# Reshaping a minibinder against gluconokinase

A phenylalanine, set between a histidine and a methionine in a loop of gluconokinase from Rhizobiaceae, was the landmark of the site studied here. The starting design was a helical minibinder of 93 residues.

Target sequence: MVLMGVAGCGKSSVGAALARRIGAVYVDGDDLHPTANIAKMSRGIPLSDEDRWPWLTRVGEALSAGPGPTIIGCSALKRAYRDHITSVVGATVTFIHLVGSVEVIEKRMKAREGHFMPPALLASQFATLEPPGSDENAISVDIDQPLEAVVESIANQLGGTGR

Starting binder: GEAIEELLKRGVSEENAEEFFKIYDKFADDVEKTDSIREVLRLYWKFRKQMSKLMGEPFAEDFGDIMSQDPGERKELKKDLKKKVREWKRRRQ

Predicted starting complex, target first:
């Protein structure tokens, strides 16, 4: 499973809680970047799509590597990125879209020192986002509710979908 | 003031709260000294890594996405970061 959505939507918090709820392992997709990507980012050099494909390949490989269910936090904003991950897995991948307005996400970021999200970055994320289509294996959940409610909504939808 | 209370409420030790302020003060000073978009983004990456390590919390942010190649987005990101660090320095008086 891939937890997707714009930066700051709560992928790590929801992912960790969901993993405990359903007996899965949570993996932060940022930990899967090849060394070349880390080197670029540490120098303030932007990643291209050519840089992203090897990273998205590693996301797909990690989804199928473990003995049990794995939840990976990865923005996966474009349909092409989701298709690439699915192609690498070679089987059905469930995408969980954490949906929130710009106002909800900005409010959450302002409430926590050290968790600054530049407004221009958030606007760019929303502009880039291609929401999963009805033909994709995806579920959506609104983040504007308590964490436990978000997790329970996801678990209920997975019980109806993952069978 | 408010920042210390928020950190202590989250279970951050007094020693780590002091380190938080040192890291943020350094970041703010360094960002103010440069007009280079690349250097501001490098400082932001470093800041986020230091804060993640200090706080013991995973970030819910995909760092690959914050490094946009669009020049307009990078310019606005620099503007936003400079605004944030000016606000921080005002609160730190």
């Amino acid at each position: 499973m891939v937890l997707m959505g714009v930066a700051g939507c709560g992928k790590s918090s929801v992912g960790a809680a969901l993993a405990r709820r359903i007996g899965a392992v949570y993996v932060d997709g940022d930990d899967l970047h090849p060394t070349a990507n880390i080197a670029k980012m540490s120098r303030g050099i932007p990643l291209s799509d050519e840089d992203r494909w090897p990273w998205l390949t590693r996301v797909g490989e990690a989804l199928s590597a473990g003995p049990g269910p794995t939840i990976i936090g990865c923005s996966a904003l474009k349909r092409a990125y989701r298709d690439h991950i699915t192609s690498v897995v070679g089987a059905t991948v469930t995408f969980i879209h954490l949906v929130g307005s710009v106002e909800v996400i900005e409010k959450r970021m302002k409430a926590r020192e050290g968790h600054f999200m530049p407004p221009a970055l958030l606007a760019s994320q929303f502009a880039t986002l291609e929401p999963p289509g009805s033909d994709e294996n995806a579920i959506s959940v609104d983040i504007d509710q308590p964490l436990e409610a978000v997790v329970e909504s996801i678990a209920n939808q997975l019980g109806g979908t993952g069978r | 003031g408010e920042a210390i209370e928020e950190l202590l409420k989250r279970g951050v030790s007094e020693e780590n709260a002091e380190e938080f302020f040192k890291i943020y003060d350094k970041f703010a000073d360094d960002v103010e000294k440069t007009d280079s978009i690349r250097e501001v983004l490098r400082l932001y990456w470093k800041f986020r890594k230091q804060m993640s390590k200090l706080m013991g919390e995973p970030f819910a942010e995909d760092f690959g996405d914050i490094m946009s190649q669009d020049p307009g987005e990078r310019k606005e990101l620099k503007k936003d970061l400079k605004k944030k660090v000016r606000e921080w320095k005002r609160r730190r008086q």

All structures were computed, and every effect on binding was a prediction from the modelled interface, never a measurement.

That phenylalanine, target F116, lay against binder helix 5. Binder helices 3 and 4 met the target stretch from M41 to P46, and the loop between them reached target S12 and D30. At each step, a script mutated the working design, the best so far.

## Step 1: A3Y + A60T + E61L

Binder A3, in helix 1, had no lasting target contact. In the binder loop, A60 grazed target K11 and S12, and E61 grazed target A7 and D30. The variant scored far below the start and was dropped. It could not be placed reliably on the target. Losing a charge in polar surroundings may have hurt, but no mutation was isolated.

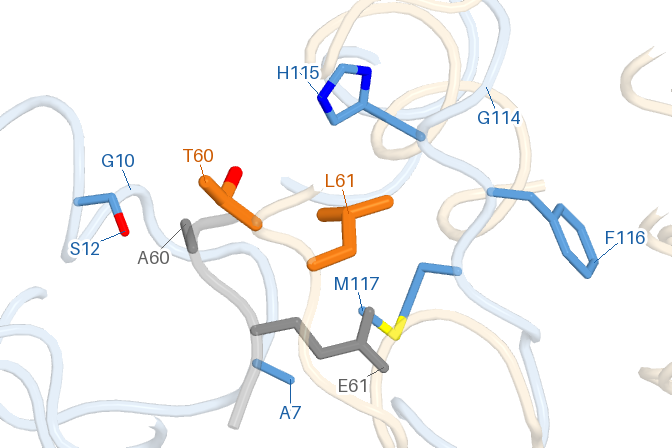
E61L and A60T overlaid on the earlier pose near target A7 and S12, with old side chains gray, new ones orange and target residues blue. Each close-up shows one of several predicted models, with close polar atoms joined by dashes; some don't hold up in repeat predictions, and the text doesn't count them.

## Step 2: R42K + P58E + E61D

Binder R42, in helix 3, rested on target S42 and R43. In the loop, P58 touched target S12, while E61 skimmed target A7 and D30. This set underperformed badly in silico and was discarded, with no dependable pose. Replacing a rigid proline might have loosened the loop, though either conservative swap could also have mattered.

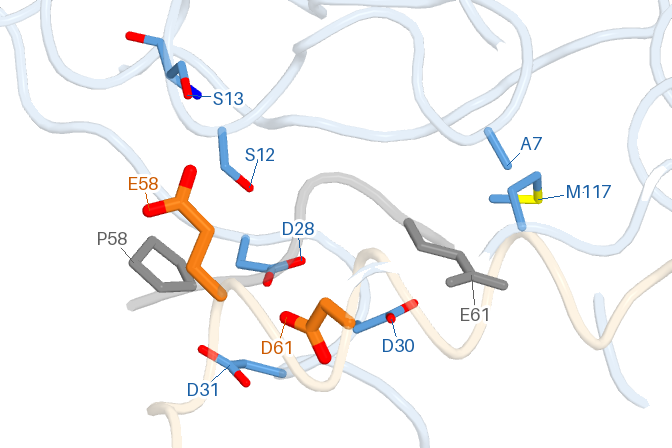
E61D and P58E overlaid on the earlier pose near target S12, D28 and D30.

## Step 3: S68E + Q69E + R74I

Binder S68 in helix 4 brushed target P46, Q69 in the following loop lay along target P46, L47 and S48, and R74 in helix 5 leaned on target P46. The modelled interaction got much weaker, so the start was kept. No trustworthy pose emerged. Adding acids while removing an arginine may have made this corner too negative.

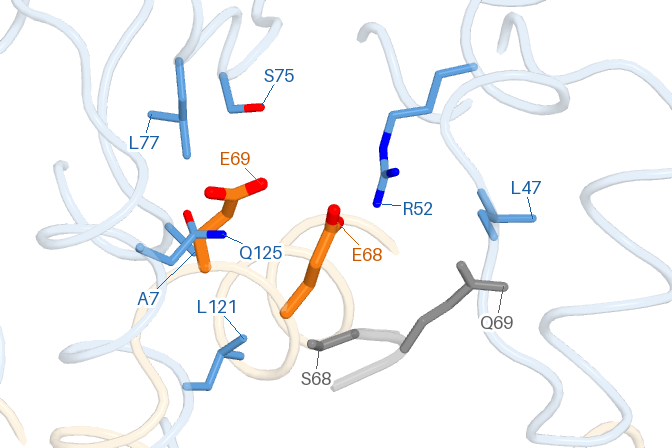
S68E and Q69E overlaid on the earlier pose near target L47, R52 and L121.

## Step 4: E57L

Binder loop residue E57 formed a salt bridge with target R112. The variant scored about level with the working design and was not adopted. The leucine settled against target H115, while binder F63 lost its backbone hydrogen bond to target D30. New packing may have offset the lost polar contacts.

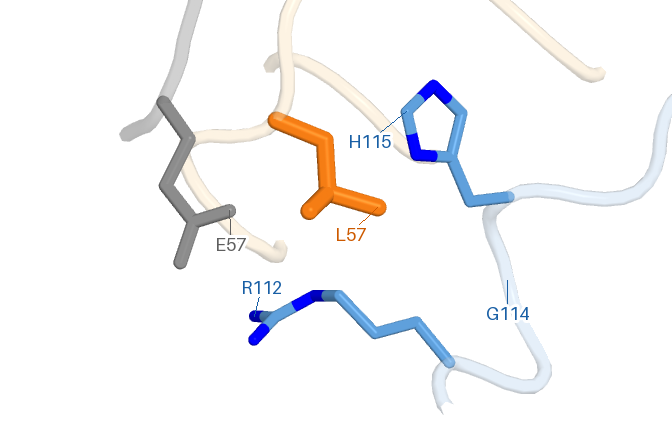
E57L beside target R112, G114 and H115.

## Step 5: M67F + R74L

Binder M67 in helix 4 touched target G44 and P46, and R74 in helix 5 shared that proline. The pair outperformed the start in silico and became the working design.

F67 kept the methionine's contacts and also reached target M41, while L74 stayed on target P46. Binder E61 gained a hydrogen bond to target S12, binder K84 gained a salt bridge to target E113, and binder D62 no longer crowded the like charge of target D30. Aromatic and aliphatic side chains plausibly suited this nonpolar patch, although the credit could not be divided.

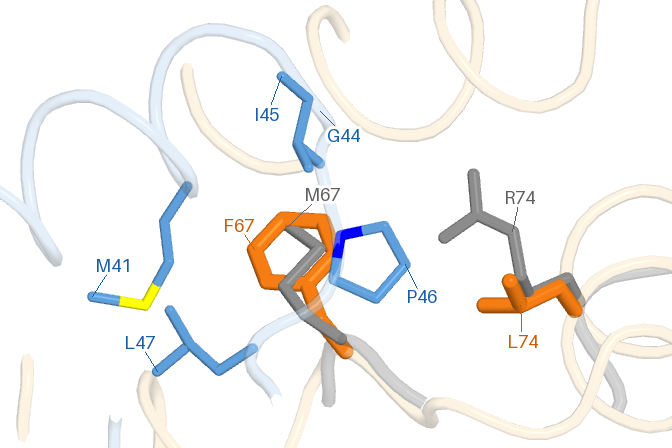
M67F and R74L beside target M41, G44 and P46.

## Step 6: L41F + F67W

Binder L41 in helix 3 sat on target G44, and F67 covered target M41, G44 and P46. Enlarging both weakened the modelled interaction, and neither change was kept.

F41 spread onto target I45 and P46. W67 left its patch for target L121 and a backbone hydrogen bond with target R52. Binder E57 and E61 lost hydrogen bonds to target H115 and S12, and binder K84 lost its salt bridge. The combined bulk probably shifted the binder.

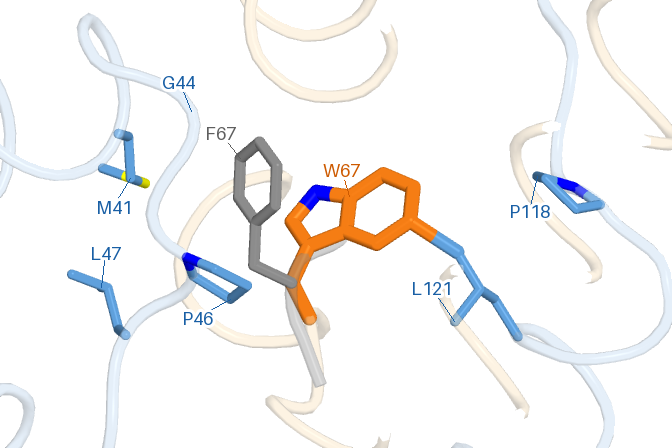
F67W among target M41, P46 and L121.

## Step 7: Y44L + D65F

Binder Y44 in helix 3 hydrogen-bonded to the backbone of target F116 and touched target P118. Binder D65 in helix 4 hydrogen-bonded to target S75. Scoring far below the working design, the variant was set aside. Its placement was uncertain, so contacts could not show which replacement was responsible.

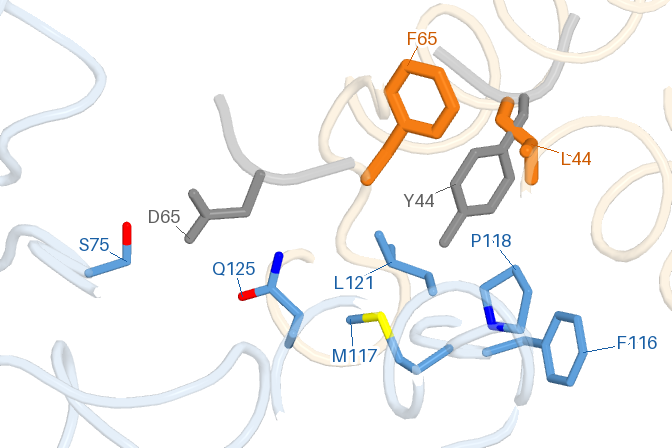
D65F and Y44L overlaid on the earlier pose near target S75, F116 and P118.

## Step 8: R38L + W45V + E57N

In binder helix 3, R38 lay on target G44 and I45 and hydrogen-bonded to the backbone of target R43, despite their like charges. Binder W45 covered target M41 and S42, and loop residue E57 engaged target R112 and H115. The variant underperformed severely in silico and was rejected without a reliable pose. Since step 4 had tolerated losing E57's charge, the smaller helix 3 side chains were the likelier cause.

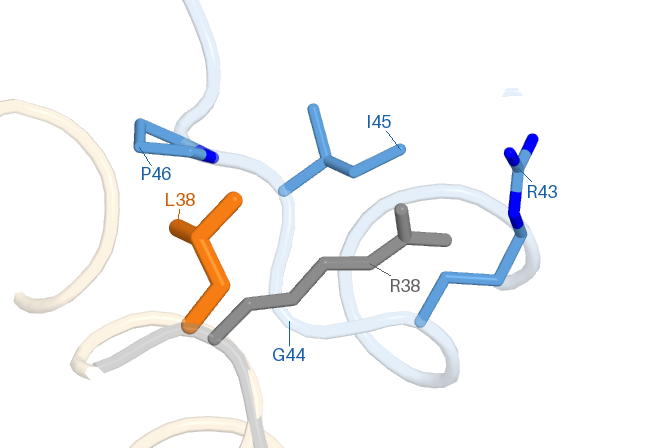
R38L beside target R43, G44 and I45.

## Step 9: P58S + L77W

Binder loop residue P58 contacted target S12, and L77 in helix 5 met target P118. The modelled interaction weakened sharply, leaving the working design unchanged. No clear binding geometry was found. As in step 2, the loop may have needed its proline, or tryptophan may have been too large here.

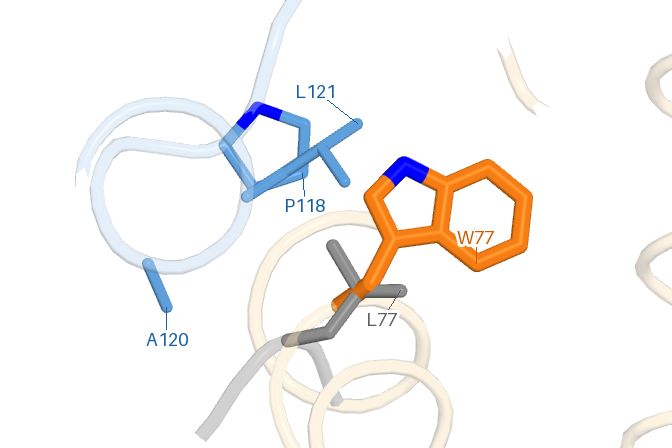
L77W beside target P118, A120 and L121.

## Step 10: F47Y + D62N + E76Q

Binder F47 in helix 3 and E76 in helix 5 only grazed target G114 and A120, respectively. Loop residue D62 touched target A7, formed a salt bridge with target K11 and made a backbone hydrogen bond to target D30. This combination scored far lower and was abandoned. Its pose was unresolved, but neutralizing the lysine's partner seemed the most plausible cause.

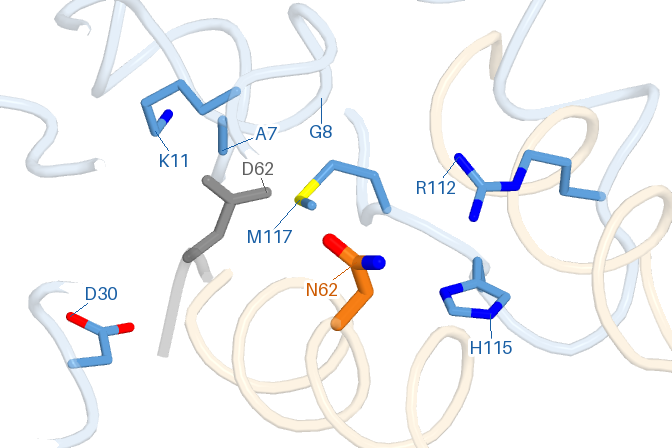
D62N overlaid on the earlier pose near target A7, K11 and D30.

## Step 11: F47Y + E61F + L74M

Binder F47 skimmed target G114, and L74 rested on target P46. In the loop, E61 lay against target K11, hydrogen-bonding to its backbone and to target S12. In silico, the variant heavily underperformed the working design, which stood. There was no credible pose to inspect. Phenylalanine could not have replaced the glutamate's hydrogen bonds, although F47Y, shared with step 10, also remained suspect.

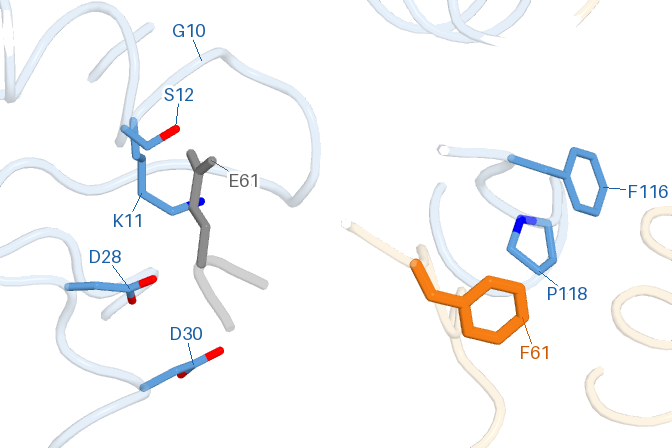
E61F overlaid on the earlier pose near target G10, K11 and S12.

## Step 12: F20S + S68A

Binder F20 in helix 2 lay across target E113 and G114, while S68 lightly touched target P46 and S124. The pair scored below the working design and was not retained.

S20 had no stable target contact, and A68 remained marginal. Binder E57 lost its hydrogen bond to target H115, and binder K84 its salt bridge to target E113. The ring may have helped steady that target loop.

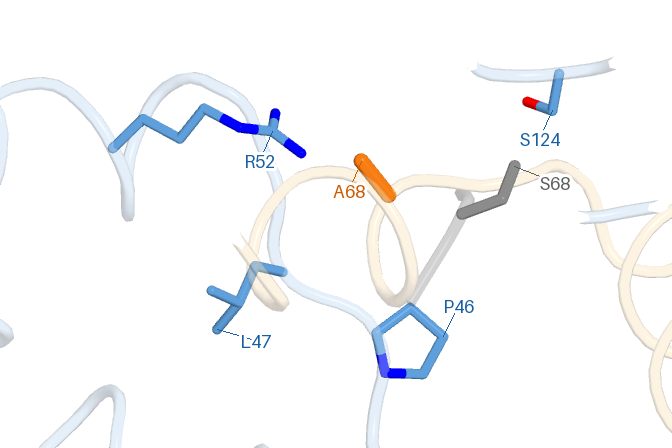
S68A near target P46, L47, R52 and S124.

## Step 13: Y44L

Binder Y44 still hydrogen-bonded to the backbone of target F116 and leaned on target P118. With leucine there, the modelled interaction got stronger, and this became the working design.

L44 itself made no steady target contact, so local packing did not explain the gain. Elsewhere, binder R48 formed a salt bridge with target D28, F59 met target G114 and E61 met target G8, although binder K84 lost its salt bridge. The smaller side chain may have let the binder settle differently. In hindsight, D65F was the likely problem in step 7.

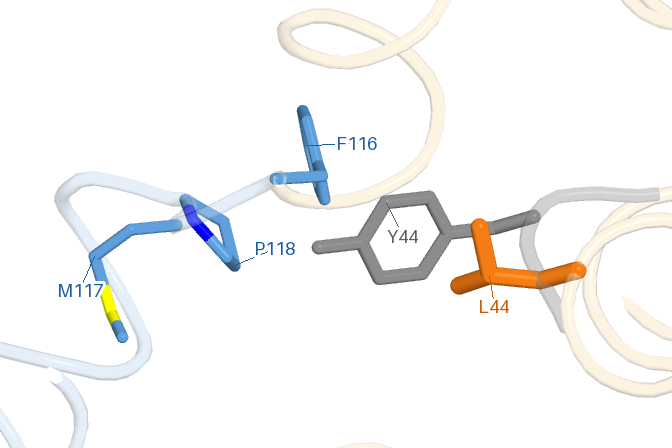
Y44L near target F116, M117 and P118.

## Step 14: W45L + F47S

In binder helix 3, W45 spanned target I38, M41 and S42, whereas F47 had no persistent target contact. The variant scored far below the working design and went no further. Its position on the target was undetermined. As in step 8, an aliphatic residue may have covered too little of the target helix, though losing F47 could also have disturbed the binder's fold.

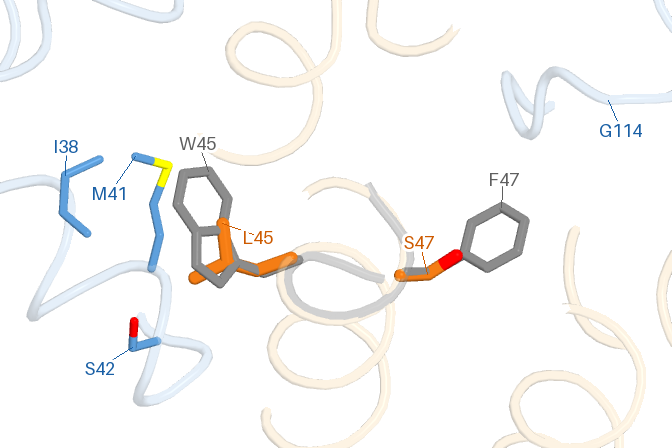
W45L and F47S with target I38, M41, S42 and G114.

## Step 15: D62T

Binder D62 touched target A7 and S75, made hydrogen bonds involving backbone atoms with target D30 and S75, and paired with the charge of target K11. This mutation alone made the modelled interaction far weaker, and aspartate stayed. No pose could be trusted. Together with step 10, the result suggested that a carboxylate was needed beside the lysine.

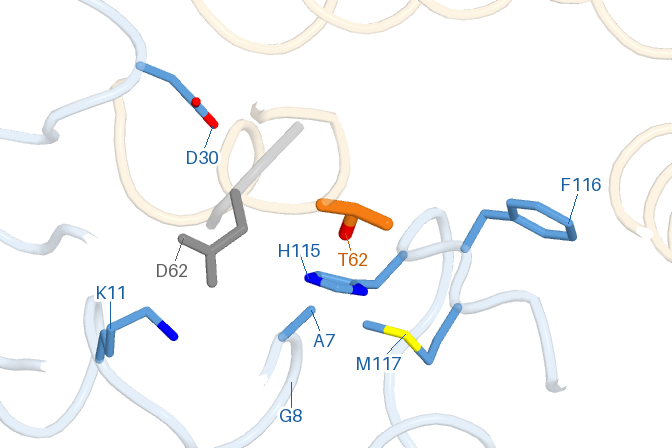
D62T overlaid on the earlier pose near target A7, K11 and D30.

## Step 16: L44Y + E73V + L77I

Binder L44 had no regular target partner. In helix 5, E73 hydrogen-bonded to target S124 and L77 sat on target P118. The variant scored above the working design and replaced it.

The restored Y44 only brushed target F116. V73 rested against target S124, and I77 reached both P118 and L121 of the target. Binder D62 gained a hydrogen bond to the backbone of target G8, while binder R48 lost its salt bridge. Because leucine had outscored tyrosine at position 44, nonpolar packing from helix 5 was the likelier source of the gain.

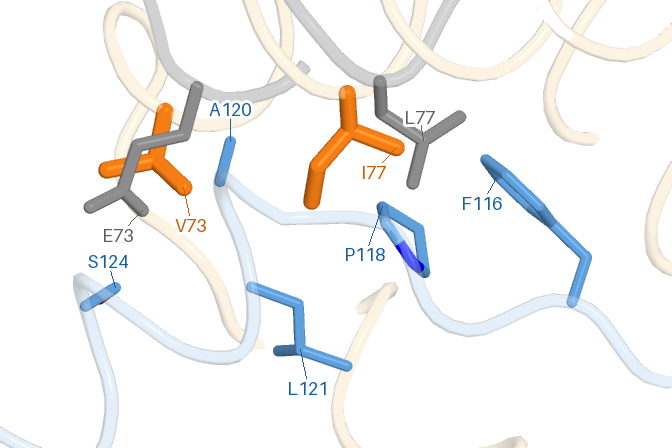
L77I and E73V beside target P118, L121 and S124.

## Step 17: R10Q + W45Y + F63I

Binder R10 in helix 1 sat near the like charge of target R112. Binder W45 covered target I38, M41 and S42, and F63 in helix 4 hydrogen-bonded through its backbone to target D30. These mutations outperformed the working design in silico and were carried forward.

Q10 hydrogen-bonded to the backbone of target A111, and binder L7 gained contact with target E113. Y45 held on to target M41 and S42, and I63 preserved the backbone bond. Relief of charge repulsion was an attractive explanation, but no mutation was tested alone.

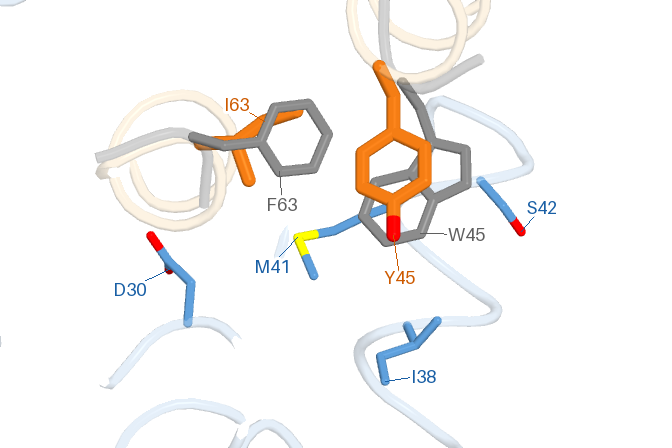
W45Y and F63I with target D30, I38, M41 and S42.

## The final design

Step 17 produced the best design overall, which scored far above the start and had a confidently predicted interface. It carried R10Q + W45Y + F63I + M67F + E73V + R74L + L77I, with position 44 back at tyrosine.

Final binder: GEAIEELLKQGVSEENAEEFFKIYDKFADDVEKTDSIREVLRLYYKFRKQMSKLMGEPFAEDIGDIFSQDPGVLKEIKKDLKKKVREWKRRRQ

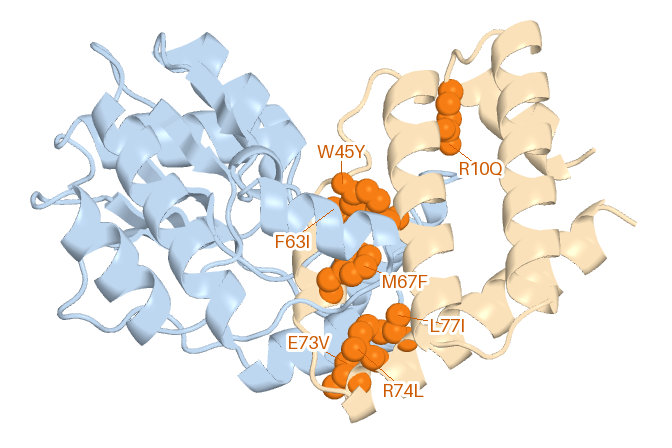
The final complex, with the target pale blue, the binder pale orange and side chains that differ from the start as orange spheres.

## What this target wanted from a binder

The predictions favored a polar center with nonpolar flanks. The clearest requirement was aspartate at binder position 62, facing target K11. Evidence from combined mutations also supported binder E61 and P58 by target S12, and binder D65 by target S75.

On the flank from target M41 to L47, the predictions favored an aromatic residue at binder position 45, phenylalanine at 67 and leucine at 74. Around target P118, L121 and S124, they favored compact, branched side chains at binder positions 73 and 77. Along the target loop from A111 to F116, the best design placed a neutral Q10 and kept F20, L81 and K84. Binder positions 44 and 57 both tolerated leucine.

The main change to avoid was removing the charge at binder position 62. Less certainly, the predictions disfavored hydrophobic residues at 61 or 65, aliphatic ones at 45, tryptophan at 67 or 77, and added acids at 68 and 69, all of which were tried only alongside other mutations.